# Mutating a nanobody against a Kutzneria kofuensis HIT family protein

The target was a histidine triad (HIT) family protein from Kutzneria kofuensis, and the binder was a nanobody of 126 residues.

Target sequence: MPIAPGHTLVIPTAHITDIFDAEPSVLAASMVLVRRVADGMRSALGAQGVNILNASGPGSEQSVPHLHFHVIPRWGNDNFTTWPAGRSQHQIDDDPVRLSAMGTAPPVDGGSAHRRAQE

Starting nanobody: QVQLVESGGGLVQAGGSLRLSCAASGRTSDIYAVGWFRQAQGKEREFVATIISSDGSTYYTNSVKGRFTISRDDATNTVYLQMNSLKPEDTAIYYCAANSVKVAFPLLEPEDYNYWGQGTQVTVSS

Modelled complex:
Amino acid sequence: MPIAPGHTLVIPTAHITDIFDAEPSVLAASMVLVRRVADGMRSALGAQGVNILNASGPGSEQSVPHLHFHVIPRWGNDNFTTWPAGRSQHQIDDDPVRLSAMGTAPPVDGGSAHRRAQE
Amino acid sequence: QVQLVESGGGLVQAGGSLRLSCAASGRTSDIYAVGWFRQAQGKEREFVATIISSDGSTYYTNSVKGRFTISRDDATNTVYLQMNSLKPEDTAIYYCAANSVKVAFPLLEPEDYNYWGQGTQVTVSS
Repeated sequence: MPIAPGHTLVIPTAHITDIFDAEPSVLAASMVLVRRVADGMRSALGAQGVNILNASGPGSEQSVPHLHFHVIPRWGNDNFTTWPAGRSQHQIDDDPVRLSAMGTAPPVDGGSAHRRAQE
Repeated sequence: QVQLVESGGGLVQAGGSLRLSCAASGRTSDIYAVGWFRQAQGKEREFVATIISSDGSTYYTNSVKGRFTISRDDATNTVYLQMNSLKPEDTAIYYCAANSVKVAFPLLEPEDYNYWGQGTQVTVSS
């Protein structure tokens, strides 16, 4: 079950399937506790970094139909890989209206760059 | 979605006892933990005690161990703080708080709790 020593779940108690069904207050409370867990991983386990993972909805590989966040401690030589080697094969067009619907500000950079950079 | 109402505060002589009550209403099935915090004048709000709804586990700050007891009555959705052997240092506003997110560590900080009552004053005179 644990992916790494100290791998921790943060789980809203309400019956919420995924991020799309969650009220903002539940998300906020969850993220406060995610941060507390992550701080503890650095101070108590000597983690150099932390991954925070959630899978929500079809196509995301969500295996449990209840919203939860994985908090995973990381060390530089832990032989654990977060990002896949390949790129998505899914295609979308460059329609500026569709791209701007992803956020509050229109995209001004014009490229395939995403507003949320990968880490 | 969860409302908390404290009662039972008041003035008491050192060595005396009080029982605080925290009545929960609304979506009480969402509650994972209920805690008591206190804030003395000029100080930060500090942890006193917490009880986990699912298994009844309890945690206390060191200065109250052996004197205070947290308990829960599931039939009335009420959590109690029995405070015995009270000292002037226990004088504070006492707040009930509830948390609706499960995590595997003690919930000892005010930021861990997302629902709060209005507070009830406890004054311990010598």

Residues are numbered sequentially along each chain, without an antibody numbering scheme. All structures came from models and all binding effects were predicted from them, so nothing here was measured.

The site on the target combined a strand and the loop after it, T8 to A14, with a helical face running from S25 to V37. That face offered the nonpolar side chains of A29, V32, L33 and V37 beside the positive charges of R35 and R36.

The starting nanobody approached mainly through its third binding loop, CDR3. Its S100 and K102 made backbone hydrogen bonds with target T13 and I11, while V101 lay against P12, A29, S30 and L33. Binder F105, E109, E111 and D112 gathered around target R36, with salt bridges from E111 to R35 and from D112 to R36, and N114 rested on A29. Outside CDR3, binder D30 met target T13 and A14, and Q1 hydrogen-bonded to E23.

Each mutant was built from the current lead, the best design up to that point, and compared with it.

## D112E

When D112E was put into the binder, predicted affinity for the target fell. In CDR3, D112 had packed against target L33 and R36 and formed a salt bridge with R36. Glutamate, longer by one methylene, kept the bridge and the L33 contact but no longer packed against the arginine, and neither did binder E111. Binder V103 and L107 gained contact with L33, which apparently did not compensate. The starting design remained the lead.

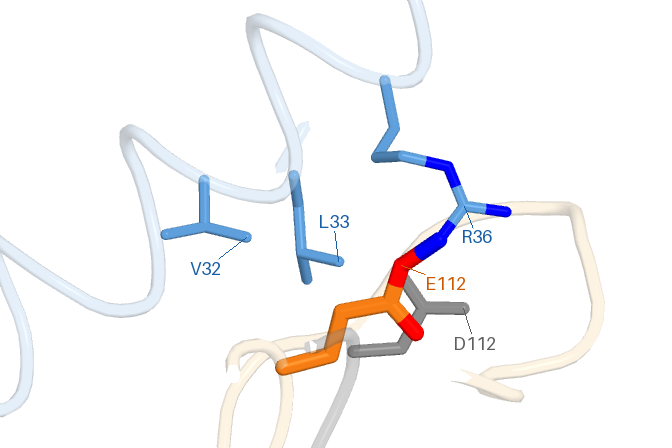
D112E beside target V32, L33 and R36, with the old side chain in gray, the new one in orange and target residues in blue. Throughout, dashed lines are the polar contacts of just the one model drawn; only those that persist from model to model count as bonds in the text.

## A104S, F105I and L107P

Predicted affinity after A104S, F105I and L107P, all in CDR3, stood below that of the current lead. The ring of F105 had covered target R36 and V37, which isoleucine only grazed. S104 brushed target T8 and L9 where alanine had made no steady contact, and P107 lost the leucine's faint touch on L33. Reduced packing or a loop constrained by proline could explain the decline. None of the mutations was kept.

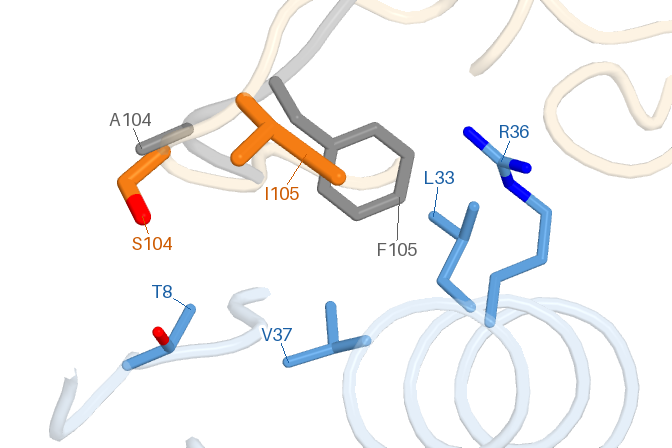
F105I and A104S, shown with target T8, L33, R36 and V37.

## F105L, E109D and N114F

Once F105L, E109D and N114F were introduced into CDR3, the binder was predicted to hold the target more tightly. N114 had reached only target A29, whereas phenylalanine spread across A29, V32 and L33, a nonpolar patch well suited to an aromatic ring. D109 preserved the glutamate's packing on target R36 and added a salt bridge to it. L105 kept V37 but let go of R36.

Binder E111 and D112 also stopped packing against R36, and V101 against S30. The new hydrophobic cover and charge pairing probably outweighed these losses, although no single mutation could be credited. This mutant became the lead.

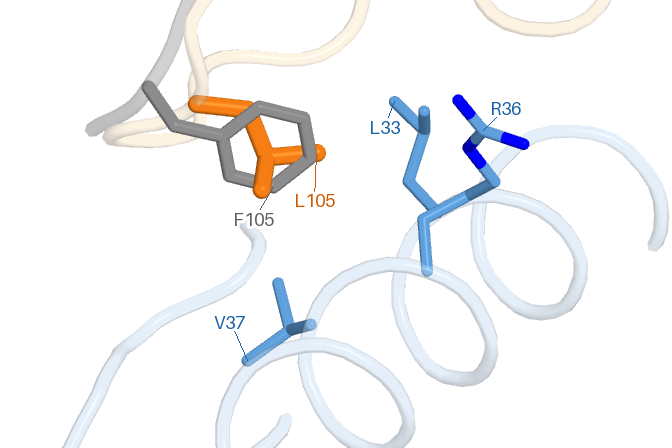
F105L, shown with target L33, R36 and V37.

## R27N

With R27N, predicted affinity was about the same as that of the current lead. R27, in the binder's CDR1 loop, had only skimmed target A14, and asparagine made no steady contact. The long, charged side chain therefore seemed to contribute little. The lead kept R27.

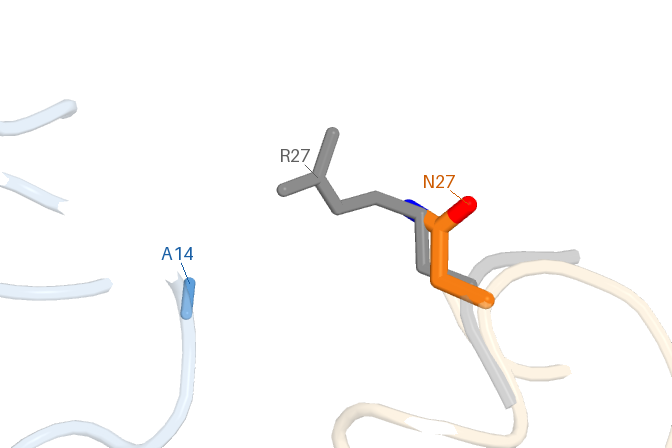
R27N, shown with target A14.

## L105I and D112E

According to the prediction, L105I and D112E made the binder better at holding the target. I105 traded the leucine's packing on target V37 for glancing contacts with L33, R36 and V37. E112 retained the aspartate's L33 contact and R36 salt bridge, and also packed against R36.

Alone in the starting design, D112E had lowered predicted affinity and lost that very packing. The value of the extra methylene may thus have depended on its neighbors, or L105I may have supplied the gain. Both mutations were carried forward.

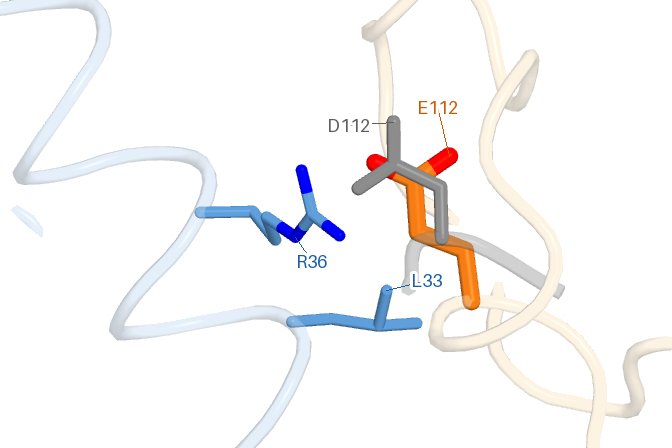
D112E, shown with target L33 and R36.

## I31T, I105G and D109G

As for I31T, I105G and D109G, the binder ended up with far weaker predicted binding and could not be placed reliably on the target. In the lead, I31 of CDR1 had grazed target T13, I105 had brushed the helix, and D109 had paired with R36. The glycines removed both a nonpolar side chain and a negative charge, and probably made CDR3 more flexible, but their effect could not be separated from that of I31T. The lead was unchanged.

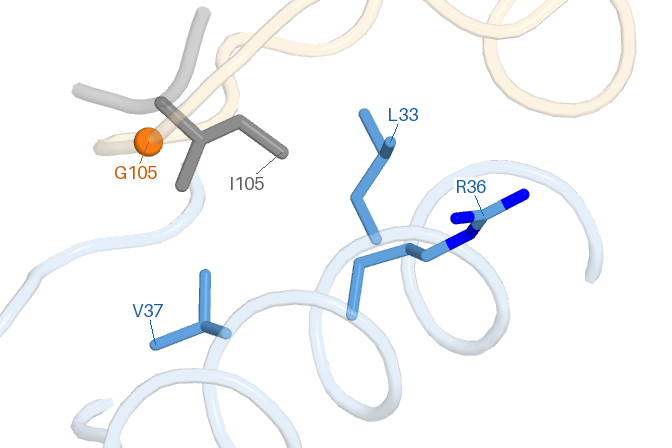
I105G beside target L33, R36 and V37, with the mutant laid onto the earlier design's pose.

## V101I

When V101I was put into the binder, predicted affinity rose. This CDR3 side chain sat between the target's loop and helix, where valine touched P12, A29 and L33. Isoleucine kept those contacts and also reached S30. It shares valine's branching at the beta carbon while adding one carbon, so it probably filled the mostly nonpolar space more fully without disturbing the backbone. The gain belonged to this mutation alone, and the mutant became the lead.

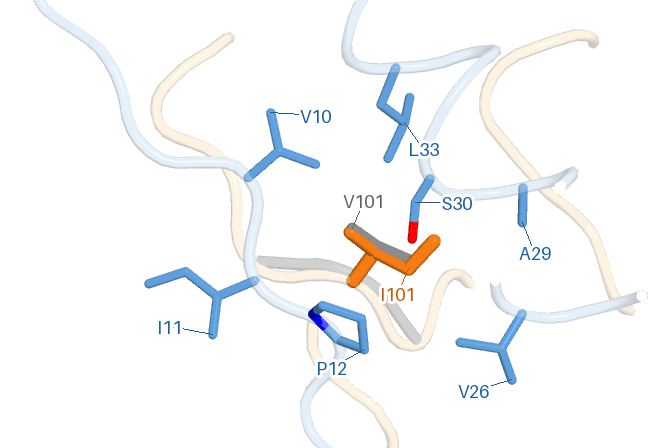
V101I among target V10, I11, P12, V26, A29, S30 and L33.

## I105R and F114I

Predicted affinity after I105R and F114I stood far below that of the current lead. Where F114 had covered target A29, V32 and L33, isoleucine reached only A29, suggesting that nonpolar character was not enough without the ring's breadth. R105 grazed target R36 and V37 much as isoleucine had, but brought a positive charge near an arginine, which may have added to the cost. Both mutations were discarded.

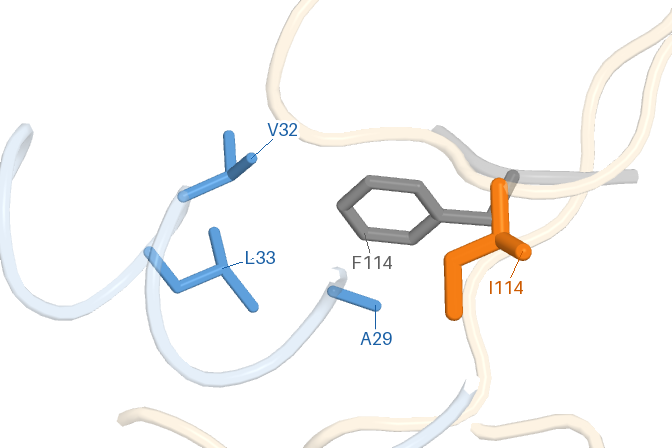
F114I, shown with target A29, V32 and L33.

## I105V and D109Y

Once I105V and D109Y were introduced, the binder was expected to hold the target more loosely. V105 packed against target V37, which isoleucine had only brushed. Y109 still lay against R36 but, being neutral, could not keep the aspartate's salt bridge. Binder E111, which in the lead also paired with R36, lost its bridge as well. The added nonpolar contact seemed a poor exchange for charge pairing, and the lead stayed as it was.

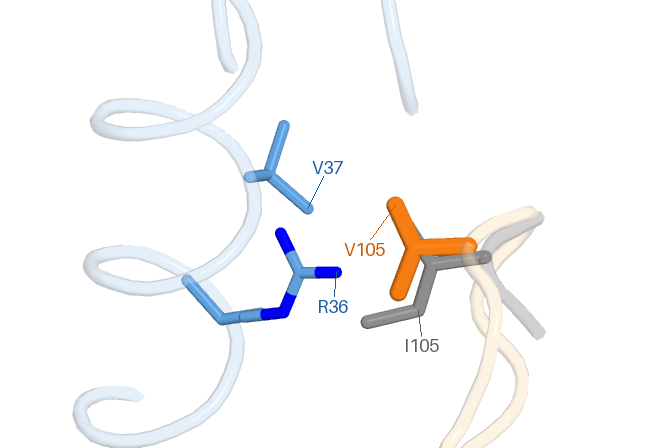
I105V, shown with target R36 and V37.

## S100T and E112Y

With S100T and E112Y, predicted affinity was greatly diminished relative to the current lead. T100 preserved the serine's hydrogen bonds with target T13. Y112 packed against L33 and R36 as glutamate had, but without the salt bridge. Binder I105 gained packing on V37, while I101 drew away from S30 and D109 stopped packing against R36. The missing charge was a likely cause, though a cost from threonine could not be excluded. Neither mutation was kept.

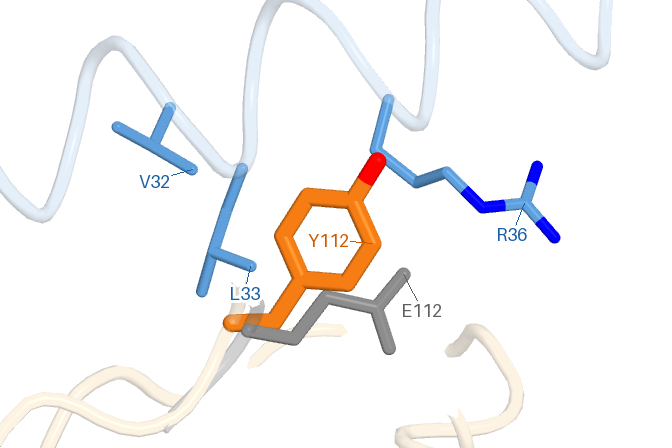
E112Y, shown with target V32, L33 and R36.

## I101L and L107D

According to the prediction, I101L and L107D made the binder far worse at holding the target, and no trustworthy pose emerged. I101 had nestled against target P12, A29, S30 and L33, and L107 had lightly touched L33. Leucine branches differently from isoleucine, and aspartate put a charge where a nonpolar side chain had been. Either might have upset the fit of CDR3, and the lead kept its residues.

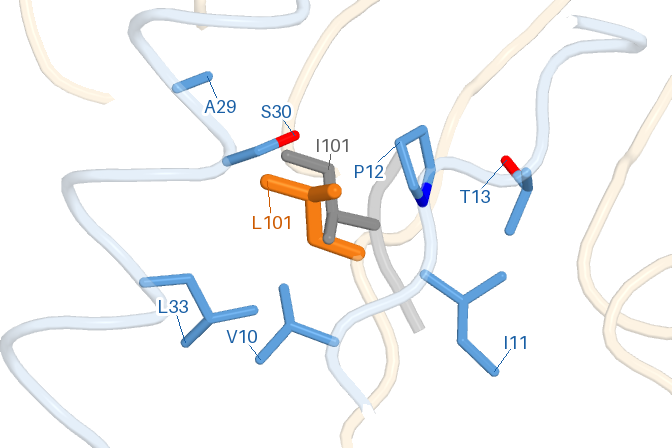
I101L among target V10, I11, P12, T13, A29, S30 and L33.

## D109N and E112S

As for D109N and E112S, the binder ended up far weaker in the prediction, with its position on the target uncertain. D109 and E112 had each formed a salt bridge with target R36, and E112 had also packed against L33. Asparagine and serine can form hydrogen bonds but carry no charge, so the result suggested that polarity alone was insufficient around this arginine. The mutant was set aside.

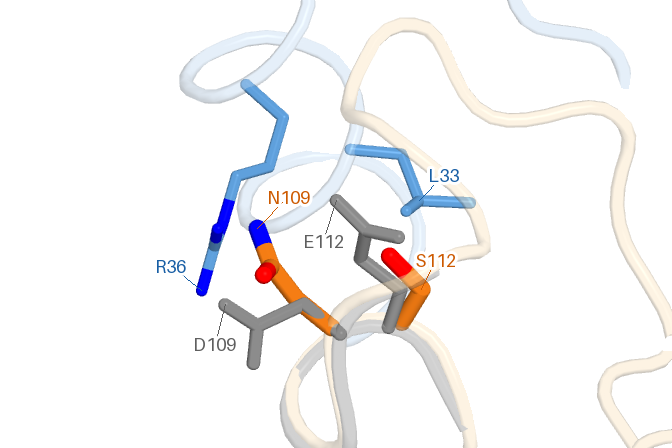
E112S and D109N beside target L33 and R36, with the mutant laid onto the earlier design's pose.

## I31N, D109R and E111A

When I31N, D109R and E111A were put into the binder, predicted affinity fell sharply. R109 still packed against target R36, but the aspartate's salt bridge gave way to like charges at close range. A111 lost the glutamate's bridge to R36 and merely skimmed V32, while N31 lost the isoleucine's light contact with T13. Binder I105 gained packing on V37. Repulsion and lost charge pairing offered the simplest explanation, and the lead was retained.

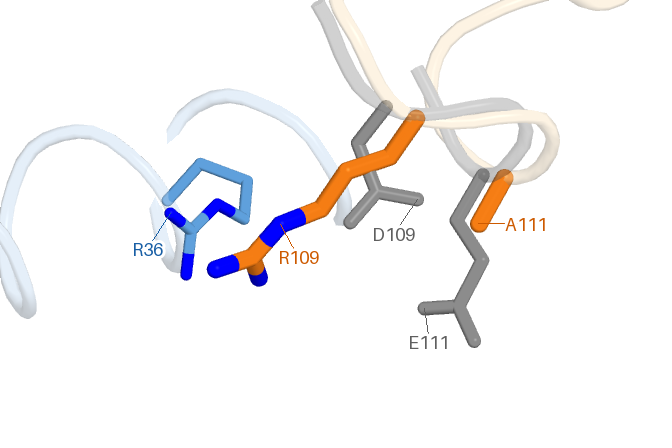
D109R and E111A, shown with target R36.

## S100G and F114Y

Predicted affinity after S100G and F114Y stood below that of the current lead. G100 kept the hydrogen bonds to target T13, as backbone interactions allow. Y114 left the phenylalanine's contacts with V32 and L33 and lay instead against S25, V26 and A29. Binder I101 lost P12 and D109 lost its hold on R36, although V103 gained packing on L33 and I105 on R36 and V37. The tyrosine hydroxyl may have fitted the nonpolar patch poorly, or glycine may have let the loop shift. Neither was carried forward.

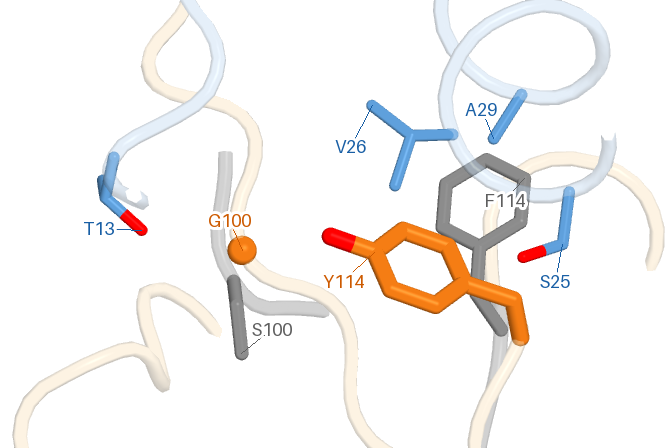
F114Y and S100G beside target T13, S25, V26 and A29, with the old binder laid onto the new pose.

## D30Q, I101L and D109Y

Once D30Q, I101L and D109Y were introduced, the binder was predicted to hold the target more loosely. Q30 in CDR1 kept the aspartate's contacts with target T13 and A14, and L101 touched the same residues as isoleucine. Y109 again packed against R36 without a salt bridge, the most evident loss, while binder I105 gained packing on V37. Since leucine was accommodated at 101 here, L107D became the likelier cause of the lost pose in the earlier I101L mutant. The lead did not change.

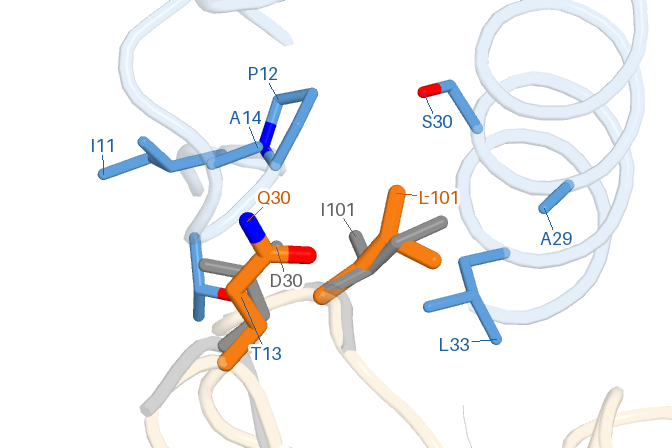
I101L and D30Q among target I11, P12, T13, A14, A29, S30 and L33.

## Y32G, N99R and K102R

With Y32G, N99R and K102R, predicted affinity was far below that of the current lead, and the complex could not be modelled with confidence. Binder Y32 in CDR1 and N99 in CDR3 had only grazed target T13 and L33, respectively, while K102 had packed against I11 and joined it backbone to backbone. Arginine could in principle keep that bond, so the contacts did not explain the result. Altered loop shape was one possibility. All were discarded.

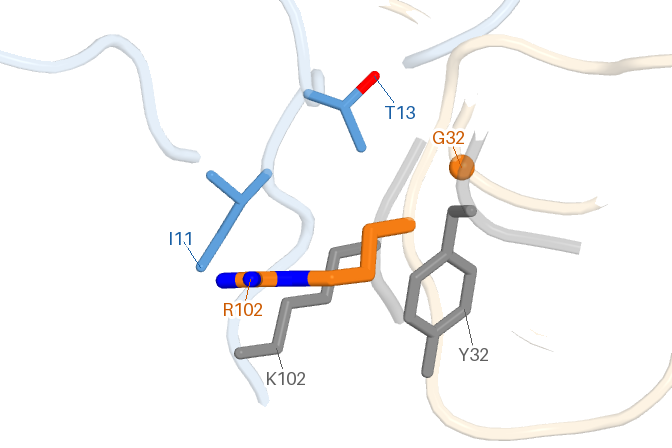
K102R and Y32G, shown with target I11 and T13.

## I101D

According to the prediction, I101D made the binder far worse at holding the target, leaving no dependable pose. Isoleucine had filled the space lined by target P12, A29, S30 and L33. An aspartate there would have to shed water without a positive partner, while offering less nonpolar surface, which probably accounted for the loss. The lead kept I101.

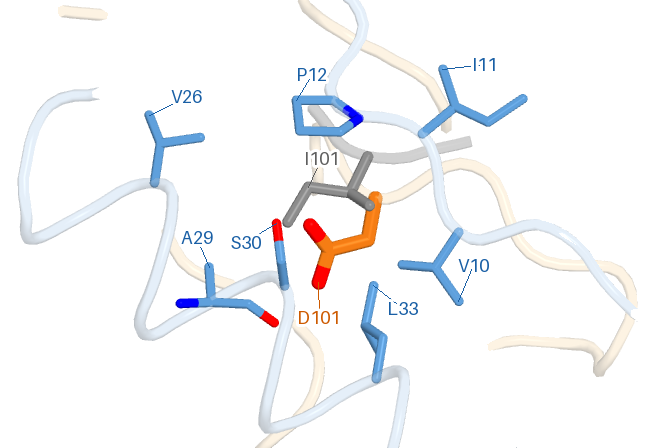
I101D among target V10, I11, P12, V26, A29, S30 and L33, with the mutant laid onto the earlier design's pose.

## The resulting design

The best design overall was the lead established by V101I.

Final nanobody: QVQLVESGGGLVQAGGSLRLSCAASGRTSDIYAVGWFRQAQGKEREFVATIISSDGSTYYTNSVKGRFTISRDDATNTVYLQMNSLKPEDTAIYYCAANSIKVAIPLLDPEEYFYWGQGTQVTVSS

It differed from the start by V101I, F105I, E109D, D112E and N114F, all in CDR3. Its interface was modelled with confidence, and its predicted binding was far better than that of the starting nanobody.

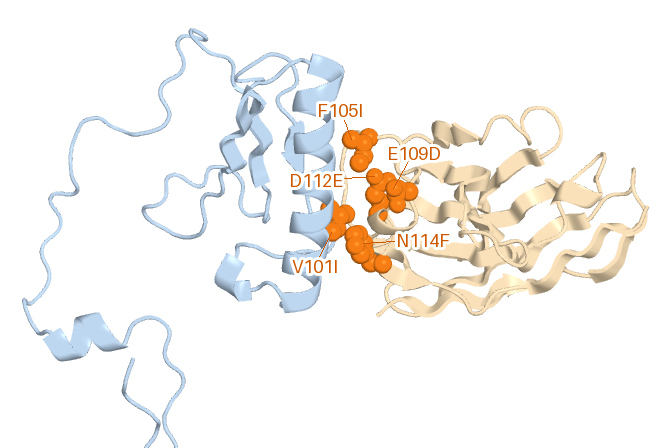
The whole final complex, with the target in pale blue, the binder in pale orange and the side chains that differ from the start as orange spheres.

## What the target wants from a binder

Along the target's strand and loop, the predictions favored keeping the backbone hydrogen bonds from binder D30 and S100 to T13 and from K102 to I11, with V103 resting on V10. Against the helix they favored nonpolar side chains of suitable shape. Isoleucine at binder position 101 had the most direct support, and phenylalanine at 114 covered target A29, V32 and L33 as asparagine, isoleucine and tyrosine did not. Position 105 held isoleucine but made only light contact, and extra packing there did not rescue mutants that had lost charge pairing.

Around target R36, the predictions favored acidic side chains, supplied by binder D109, E111 and E112, with the preferred length at 112 possibly depending on its neighbors. They argued against neutralizing or reversing these charges, although each such mutation was tested alongside others. They also argued against giving up the phenylalanine at 114 and, most directly, against burying an aspartate at 101.